# Mutating an antibody Fv against a bacterial HTH cro/C1-type protein

An aspartate in a loop presents its negative charge to arginines from the heavy and light chains of a designed antibody Fv. It belongs to the target, a bacterial HTH cro/C1-type domain-containing protein. All structures and effects on binding described here are a prediction model's estimates, plausible but unmeasured.

Target sequence: MYFRRISDLRVDHDLTQRKVADYLNMNLEVYRRYEKGLREIPVWALVKLAELYHTSTDYLLGRTDNPSPPRA

Starting design: VH: EVQLVQSGAEVKKPGESLRISCKGSGYSFTNAWVTWVRQMPGKGLEWMGRIMAIASIINYSPSFQGHVTISADKSISTAYLQWSSLKASDTAMYYCARSERGKGTYLLYWGQGTLVTVSS VL: DIQMTQSPSSLSASVGDRVTITCRASQSVYNRLNWYQQKPGKAPKLLIYAASKLQSGVPSRFSGSGSGTDFTLTISSLQPEDFATYYCQQRSPNNPGTFGQGTKVEIK

Predicted starting complex, target first:
């Protein structure tokens, strides 16, 4: 399953795949597979990406076009 | 709007340490690249390095690697540029700048600049 | 690092003239090229991003063109307030965001 916003937000933030993999404490090749949709990204990693990009998991998954983060 | 407020002008002697600051808006500040730019008197703009505070990622220009330290304090939305031992050649205007959130490819918001004078 | 070379280093032109400033990258930067204006005593101001996209609030007399290694900033009809120094900047991924050396535009 491919979630294009995972790649799009990384590019928009001018981050390399290596730097995002490092942020996730994840092997680079494993991260590349998640970004390409060759393997489904774990929920914990998706939550950390939402935090990194100051957005929601729903936005990353394409369930909303509202980029704003959720509030508690 | 996004605002970047820099610390005041500094007059220092060679060999002294210095840390200057760049304070910005709320949570989006830590998710954006904050870039430091040097401008020596009468000279052009020089890209020094940048920090994305939330990710603890710092990039340096090779020309500045090892000469300055870039850091940030997320709790107060502040980035820092510091020298452990200033040289007269560090006399310059120093700007901080950033993009909009999620737009890391250009420098839209600029601080007012911090003039650092290092007199021999 | 990718080196950026601007041409000319300075120029003088009259109000109403068409002004062209060029910027050349030492290797391809695709469209990742920005233009800034800096007036004396002021911080730089973004004019153009992504080679040709005009930033909001920038007068339409400013335009950018080019891709790869050769880029141009054009002021179609120079105004007195356009006296400034202009800088290009590349933002290729994985590289420092290097600036050109600047072009000083004097109005006379």
């Amino acid at each position: 399953m491919y979630f294009r916003r995972i790649s799009d937000l990384r590019v928009d933030h001018d981050l390399t795949q290596r730097k995002v993999a490092d942020y996730l404490n994840m092997n680079l090749e494993v991260y590349r597979r998640y970004e390409k949709g060759l393997r489904e990204i774990p929920v914990w990693a998706l939550v950390k990406l939402a935090e990194l990009y100051h957005t929601s998991t729903d936005y990353l998954l394409g369930r909303t076009d509202n980029p704003s983060p959720p509030r508690a | 709007e996004v605002q970047l407020v820099q610390s005041g002008a500094e007059v220092k002697k060679p060999g002294e340490s210095l840390r200057i600051s760049c304070k910005g808006s709320g949570y989006s500040f830590t998710n954006a690249w904050v870039t430091w730019v040097r401008q020596m008197p009468g000279k052009g703009l020089e890209w020094m390095g940048r920090i994305m505070a939330i990710a603890s990622i710092i990039n340096y220009s090779p020309s500045f690697q090892g000469h300055v330290t870039i850091s940030a304090d997320k709790s107060i939305s502040t980035a820092y540029l510091q020298w452990s031992s200033l040289k007269a050649s560090d006399t310059a205007m120093y700007y901080c700048a950033r993009s909009e959130r999620g737009k890391g490819t250009y420098l839209l918001y600029w601080g007012q600049g911090t003039l650092v004078t290092v007199s021999s | 690092d990718i080196q950026m070379t601007q041409s000319p280093s300075s120029l003088s032109a009259s109000v109403g003239d068409r002004v062209t400033i060029t910027c050349r990258a030492s290797q391809s930067v695709y469209n990742r090229l920005n233009w800034y204006q800096q007036k004396p005593g002021k911080a730089p101001k973004l004019l153009i991003y992504a080679a040709s996209k005009l930033q909001s609030g920038v007068p339409s007399r400013f335009s950018g063109s080019g891709s790869g290694t050769d880029f141009t900033l054009t002021i179609s009809s120079l105004q007195p307030e356009d006296f400034a120094t202009y800088y290009c900047q590349q933002r290729s991924p994985n590289n420092p965001g290097t600036f050109g050396q600047g072009t000083k535009v004097e109005i006379k």

Numbering is sequential along each chain, and antibody residues are labelled heavy or light. In the starting complex, heavy Arg50 and light Arg91 form salt bridges with that aspartate, target Asp14. Heavy Trp33 and Met52 engage the neighbouring target His13, while heavy Asn31, Ile54 and Arg101 meet a second patch, target Glu51 to His54. Each variant is compared with the parent, the best design up to that point.

## Heavy Met52Phe

Heavy Met52Phe, in CDR-H2, ranks worse than the parent. Methionine rests against target His13 and Leu15, whereas phenylalanine keeps only the histidine. The pose shifts: heavy Trp33 gains contacts with target Asp12, but heavy Asn31 loses its backbone hydrogen bonds to target Glu51 and Leu52. A rigid ring probably fits this surface less easily than a flexible chain.

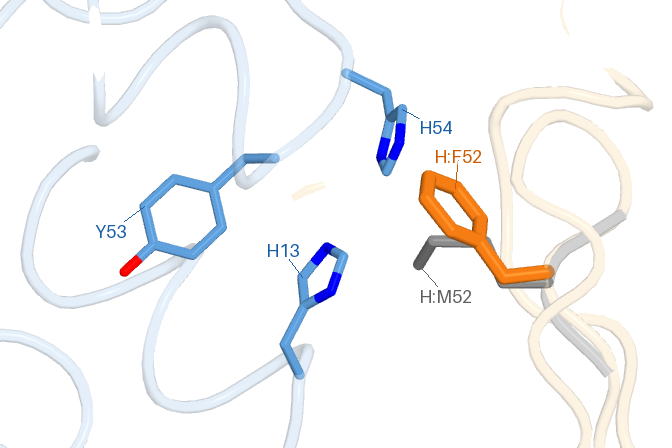
Heavy Met52Phe near target His13, Tyr53 and His54 (blue), with the old side chain gray, the new one orange and the parent laid onto the new pose. Only one of the repeated predictions is pictured each time, with dashes for its possible hydrogen bonds; the description keeps to bonds found in a majority of the models.

## Heavy Asn31Ile

In CDR-H1, heavy Asn31Ile is predicted to be severely damaging. Isoleucine still lies against target His54, but the hydrogen bonds to the backbone of target Glu51 and Leu52 disappear. These residues lie at the end of a helix, where carbonyls often lack partners, and a hydrocarbon side chain offers them no donor.

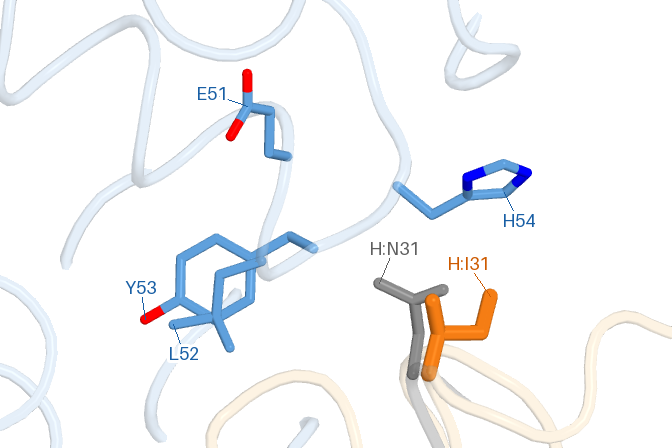
Heavy Asn31Ile beside target Glu51, Leu52, Tyr53 and His54.

## Heavy Tyr27Trp, Ile54Lys and Arg101Lys

Together, heavy Tyr27Trp, Ile54Lys and Arg101Lys rank far worse. In the parent, heavy Tyr27 in CDR-H1 grazes target His54, heavy Ile54 in CDR-H2 meets target Leu52, and heavy Arg101 in CDR-H3 leans on target His54 and hydrogen-bonds to its backbone. The variant cannot be placed reliably on the target, so its contacts are unknown and no single mutation can be blamed.

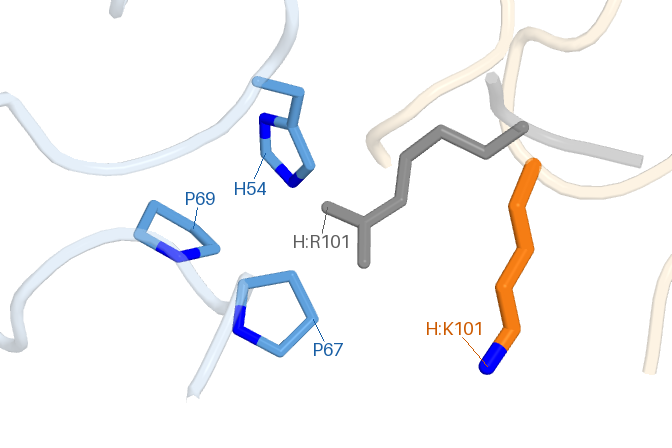
Heavy Arg101Lys with target His54, Pro67 and Pro69.

## Heavy Asn31His, light Tyr30Ser and light Pro93Arg

Combining heavy Asn31His with light Tyr30Ser and Pro93Arg is predicted to be advantageous, and this variant becomes the parent. The histidine keeps a hydrogen bond to the backbone of target Glu51 and lies against target Leu52 and His54. Unlike isoleucine, it provides a donor as well as a packing surface.

CDR-H3 gains hydrogen bonds from heavy Arg101, Gly102 and Lys103 to target Tyr53, His13 and Asp12, respectively, although heavy Ile54 leaves target Leu52. Neither light Ser30 in CDR-L1 nor light Arg93 in CDR-L3 holds a lasting contact. The credit belongs to the combination.

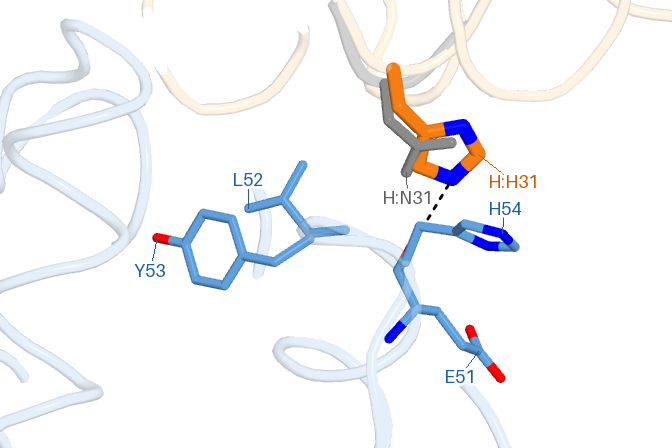
Heavy Asn31His beside target Glu51, Leu52, Tyr53 and His54.

## Heavy Glu100Gly, Lys103Gly and Tyr106Glu

The CDR-H3 variant carrying heavy Glu100Gly, Lys103Gly and Tyr106Glu ranks worse. Heavy positions 100 and 106 have no persistent contact before or after, but heavy positions 103 and 104 lose their backbone hydrogen bonds to target Asp12. Heavy Arg101 also gives up contacts with target Tyr53 and His54, and gains in CDR-L3 do not compensate. The added glycines may loosen the loop.

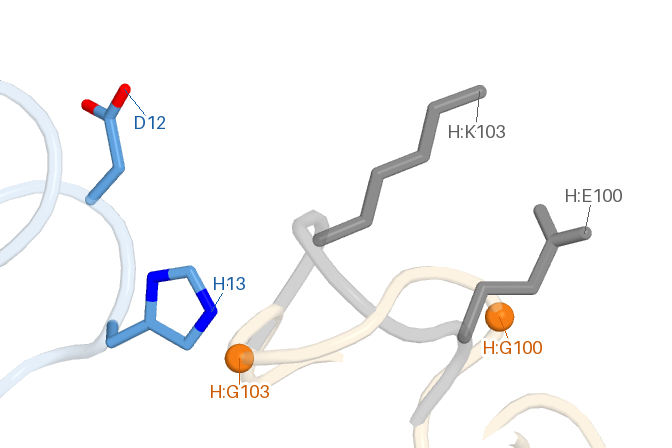
Heavy Lys103Gly and Glu100Gly with target Asp12 and His13, the parent laid onto the new pose.

## Heavy Gly102Leu

Heavy Gly102Leu is predicted to be damaging. The backbone of this CDR-H3 glycine hydrogen-bonds to target His13, whereas leucine only brushes target Leu9, Asp12 and His13. Heavy Arg101 picks up a bond to that histidine, but heavy Lys103 loses its bond to target Asp12. The extra bulk seems to disturb the loop while adding little packing.

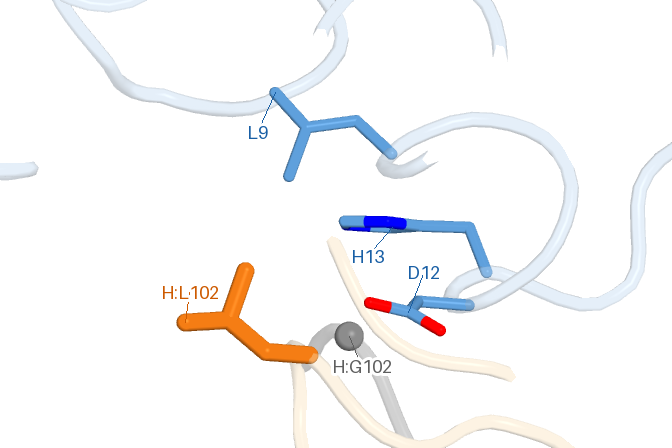
Heavy Gly102Leu near target Leu9, Asp12 and His13.

## Light Lys53Ser

Light Lys53Ser ranks about level with the parent and is not carried forward. Neither side chain at this CDR-L2 position consistently reaches the target, which probably explains why losing the charge matters little.

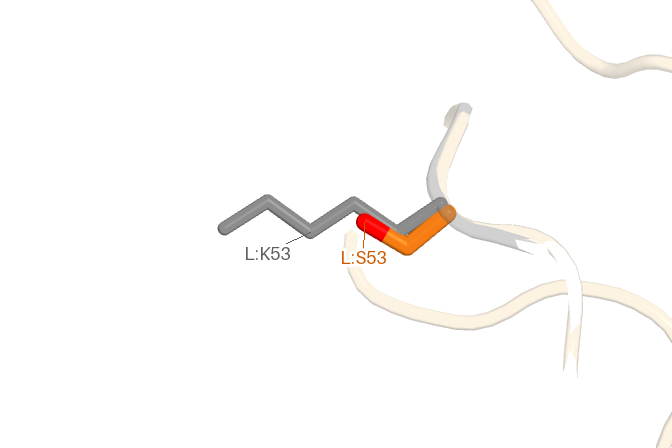
Light Lys53Ser, with no target residue close enough to draw.

## Heavy Ile57Val

With heavy Ile57Val, the design ranks better and becomes the parent. This CDR-H2 residue, now a carbon smaller, stays against target Lys19 but releases target Leu15. Heavy Ile54 returns to target Leu52, and heavy Trp33 settles against target Asp14.

There are losses too: heavy Ala55 leaves target Tyr23, and hydrogen bonds vanish from heavy Arg50 to the target Asp14 backbone and from heavy Gly102 to target His13. Valine may let the loop seat better, but these mixed changes give no clear explanation.

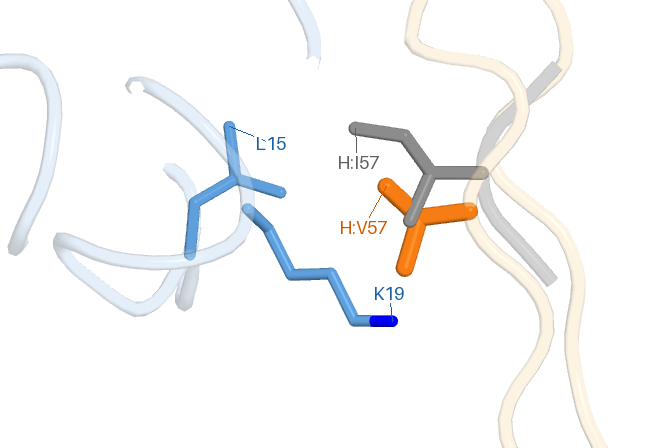
Heavy Ile57Val with target Leu15 and Lys19.

## Heavy Ser56Asp, heavy Lys103Gly and light Asn94Gly

Heavy Ser56Asp and Lys103Gly, joined by light Asn94Gly, are predicted to be damaging. Heavy position 56 in CDR-H2 makes no stable contact in either form, and light position 94 in CDR-L3 is marginal throughout. Heavy position 103 again loses its backbone bond to target Asp12, a plausible cause that this combination cannot isolate.

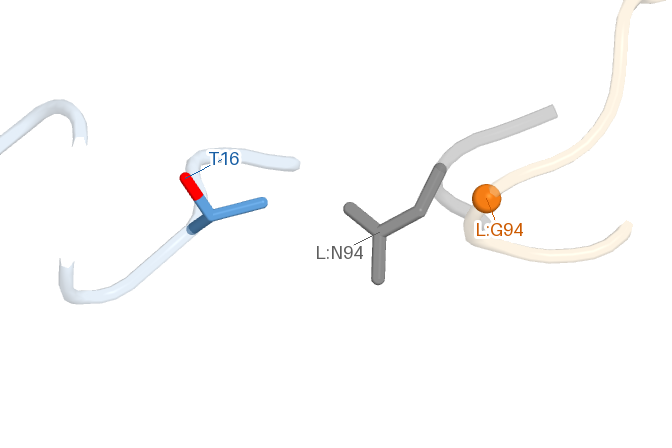
Light Asn94Gly near target Thr16.

## Heavy Gly102Pro

Heavy Gly102Pro is predicted to be tolerated, and the parent stays unchanged. Glycine in this parent only skims target Asp12 and His13, and proline does the same. Since proline restricts the backbone and has no amide hydrogen, this arrangement of CDR-H3 apparently needs neither glycine's flexibility nor its donor.

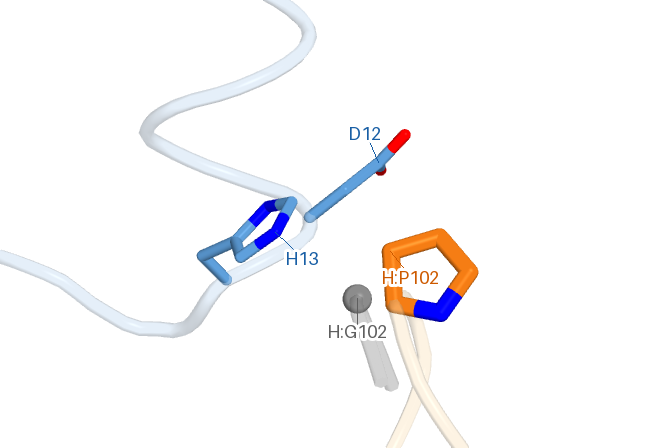
Heavy Gly102Pro beside target Asp12 and His13.

## Light Asn94Gly

On its own, light Asn94Gly leaves the ranking about the same and is not retained. Glancing contacts with target Asp14 and Thr16 disappear, while heavy Thr105 comes to rest against target Asp14. This points to heavy Ser56Asp, heavy Lys103Gly or a joint effect as the source of the earlier combination's loss.

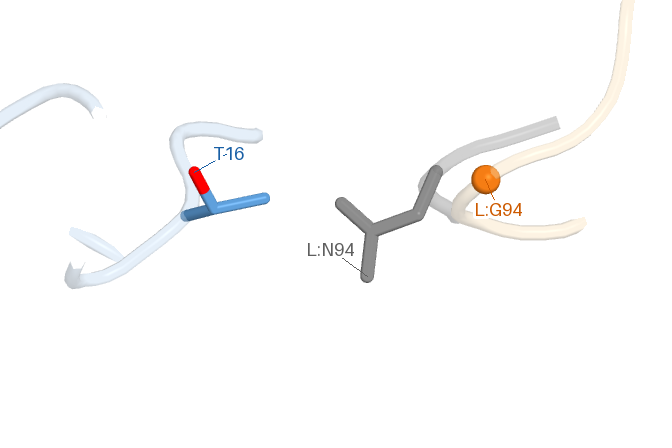
Light Asn94Gly with target Thr16.

## Heavy Ala32Tyr

Heavy Ala32Tyr is predicted to be advantageous and enters the parent. Neither residue at this CDR-H1 position makes lasting contact with the target, yet CDR-H3 changes partners. Heavy Arg101 trades packing against target His54 for packing and hydrogen bonding with target His13, and heavy Gly102 gains a backbone-to-backbone bond with target Asp12. Heavy Tyr27 and Trp33 lose some packing. The tyrosine presumably acts indirectly, by shaping the neighbouring loops.

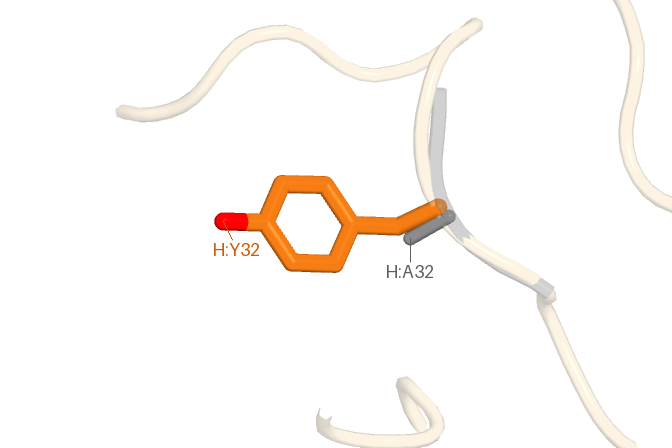
Heavy Ala32Tyr, with no target residue close enough to draw.

## Heavy Arg50Lys, heavy Gly102Asp and light Asn94Leu

The variant with heavy Arg50Lys, heavy Gly102Asp and light Asn94Leu ranks far worse. The lysine in CDR-H2 preserves the salt bridge to target Asp14. However, heavy positions 101 and 102 lose their hydrogen bonds to target His13 and Asp12, respectively, and light position 94 loses the contacts it now makes with target Asp14 and Thr16. A new carboxylate near target Asp12 may be repelled, though any of the mutations could contribute.

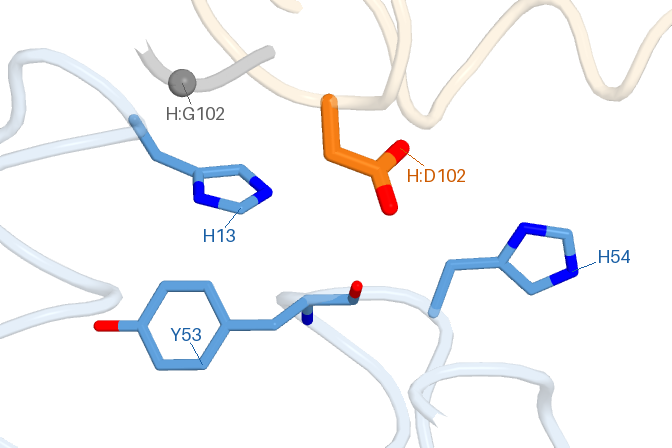
Heavy Gly102Asp with target His13, Tyr53 and His54, the parent laid onto the new pose.

## Heavy Trp33His

Heavy Trp33His, in CDR-H1, is predicted to be strongly damaging. Tryptophan hydrogen-bonds to the backbone of target His13 and covers target Leu15, while the smaller ring merely rests against target His13. The pose shifts, and despite new CDR-H2 packing, heavy Gly102 loses its backbone-to-backbone bond with target Asp12. The indole seems to combine reach and nonpolar area in a way histidine cannot.

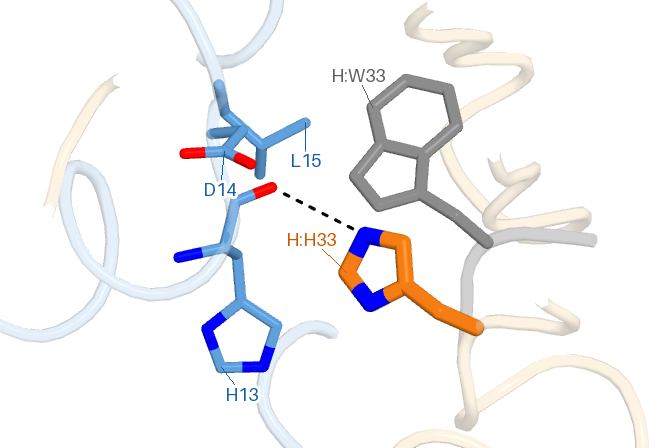
Heavy Trp33His beside target His13, Asp14 and Leu15.

## Heavy Gly102Thr

Heavy Gly102Thr ranks far worse. Glycine now hydrogen-bonds through its backbone to target Asp12, and threonine keeps no stable contact. A branched side chain may prevent this close approach. The proline result shows that glycine is not always required, but it comes from a parent without this bonding.

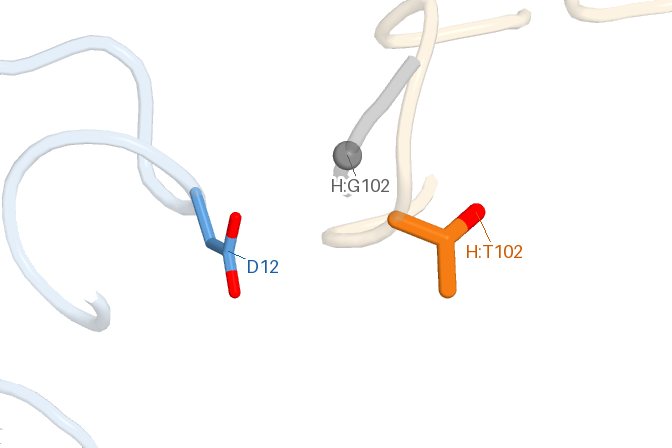
Heavy Gly102Thr near target Asp12.

## Heavy Met52Val

In CDR-H2, heavy Met52Val is predicted to be highly damaging. Methionine spans target His13 and Leu15, but valine scarcely reaches the leucine. Since phenylalanine also fails to span the pair, the position appears to favor both length and flexibility.

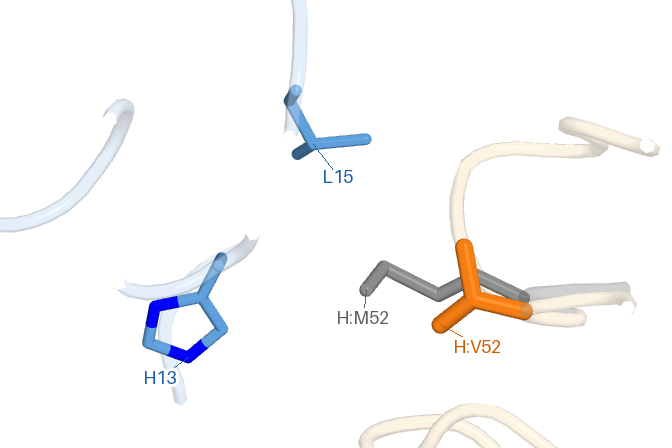
Heavy Met52Val with target His13 and Leu15.

## Light Asn94Lys

Light Asn94Lys is predicted to be tolerated but is not adopted. Asparagine lies against target Thr16 and hydrogen-bonds through its backbone to target Asp14, whereas lysine has no persistent contact. These CDR-L3 interactions apparently contribute little, in keeping with the neutral result for glycine.

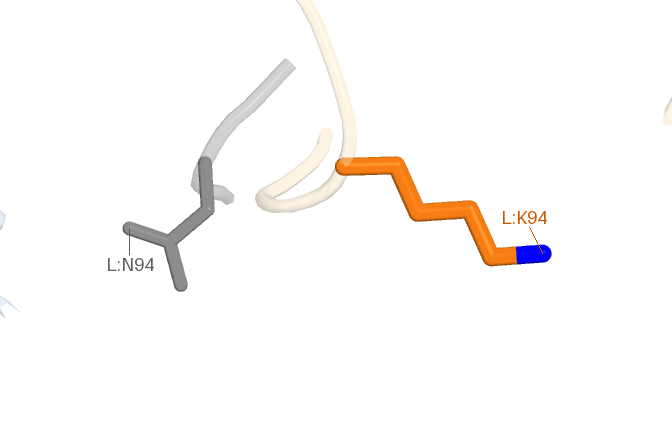
Light Asn94Lys, with the parent laid onto the new pose and no target residue close enough to draw.

## Heavy Asn31His, Ala32Tyr and Ile57Val with light Tyr30Ser and Pro93Arg

The best design overall carries these five mutations. It ranks far better than the starting design, and its interface is predicted with confidence.

Final design: VH: EVQLVQSGAEVKKPGESLRISCKGSGYSFTHYWVTWVRQMPGKGLEWMGRIMAIASVINYSPSFQGHVTISADKSISTAYLQWSSLKASDTAMYYCARSERGKGTYLLYWGQGTLVTVSS VL: DIQMTQSPSSLSASVGDRVTITCRASQSVSNRLNWYQQKPGKAPKLLIYAASKLQSGVPSRFSGSGSGTDFTLTISSLQPEDFATYYCQQRSRNNPGTFGQGTKVEIK

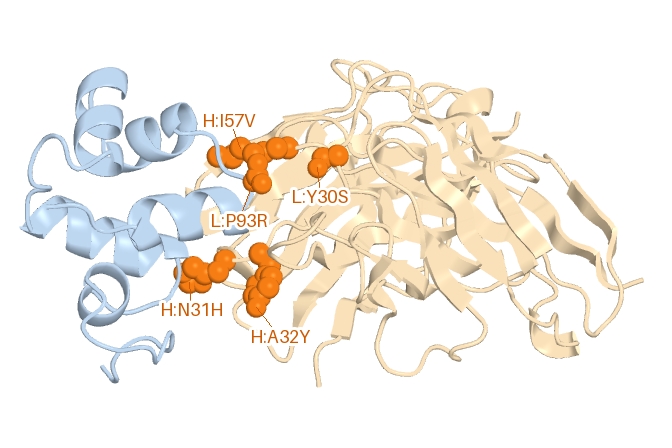
The whole final complex, with the target pale blue, the Fv pale orange and the side chains that differ from the start shown as orange spheres.

## What this target wants from a binder

The predictions favor a binder that surrounds target Asp12 to Leu15 and satisfies exposed backbone groups. Positive side chains at heavy 50 and light 91 pair with target Asp14, although neither is tested alone. The clearest preferences are for tryptophan at heavy 33 and a long, flexible methionine at heavy 52, each bridging target His13 and Leu15. Glycine at heavy 102 suits the close approach to target Asp12.

At the second patch, the predictions favor a hydrogen-bond donor at heavy 31 facing the backbone of target Glu51, with nonpolar heavy Ile54 against target Leu52. They also prefer the smaller valine at heavy 57 and a supporting tyrosine at heavy 32. Light 53 and 94 accept the single mutations tried.

The changes to avoid are a nonpolar residue such as isoleucine at heavy 31, a smaller ring at heavy 33, a short or rigid side chain at heavy 52, and leucine or threonine at heavy 102. Extra glycines in CDR-H3 and an acid beside target Asp12 are also suspect, though that evidence comes only from combined mutations.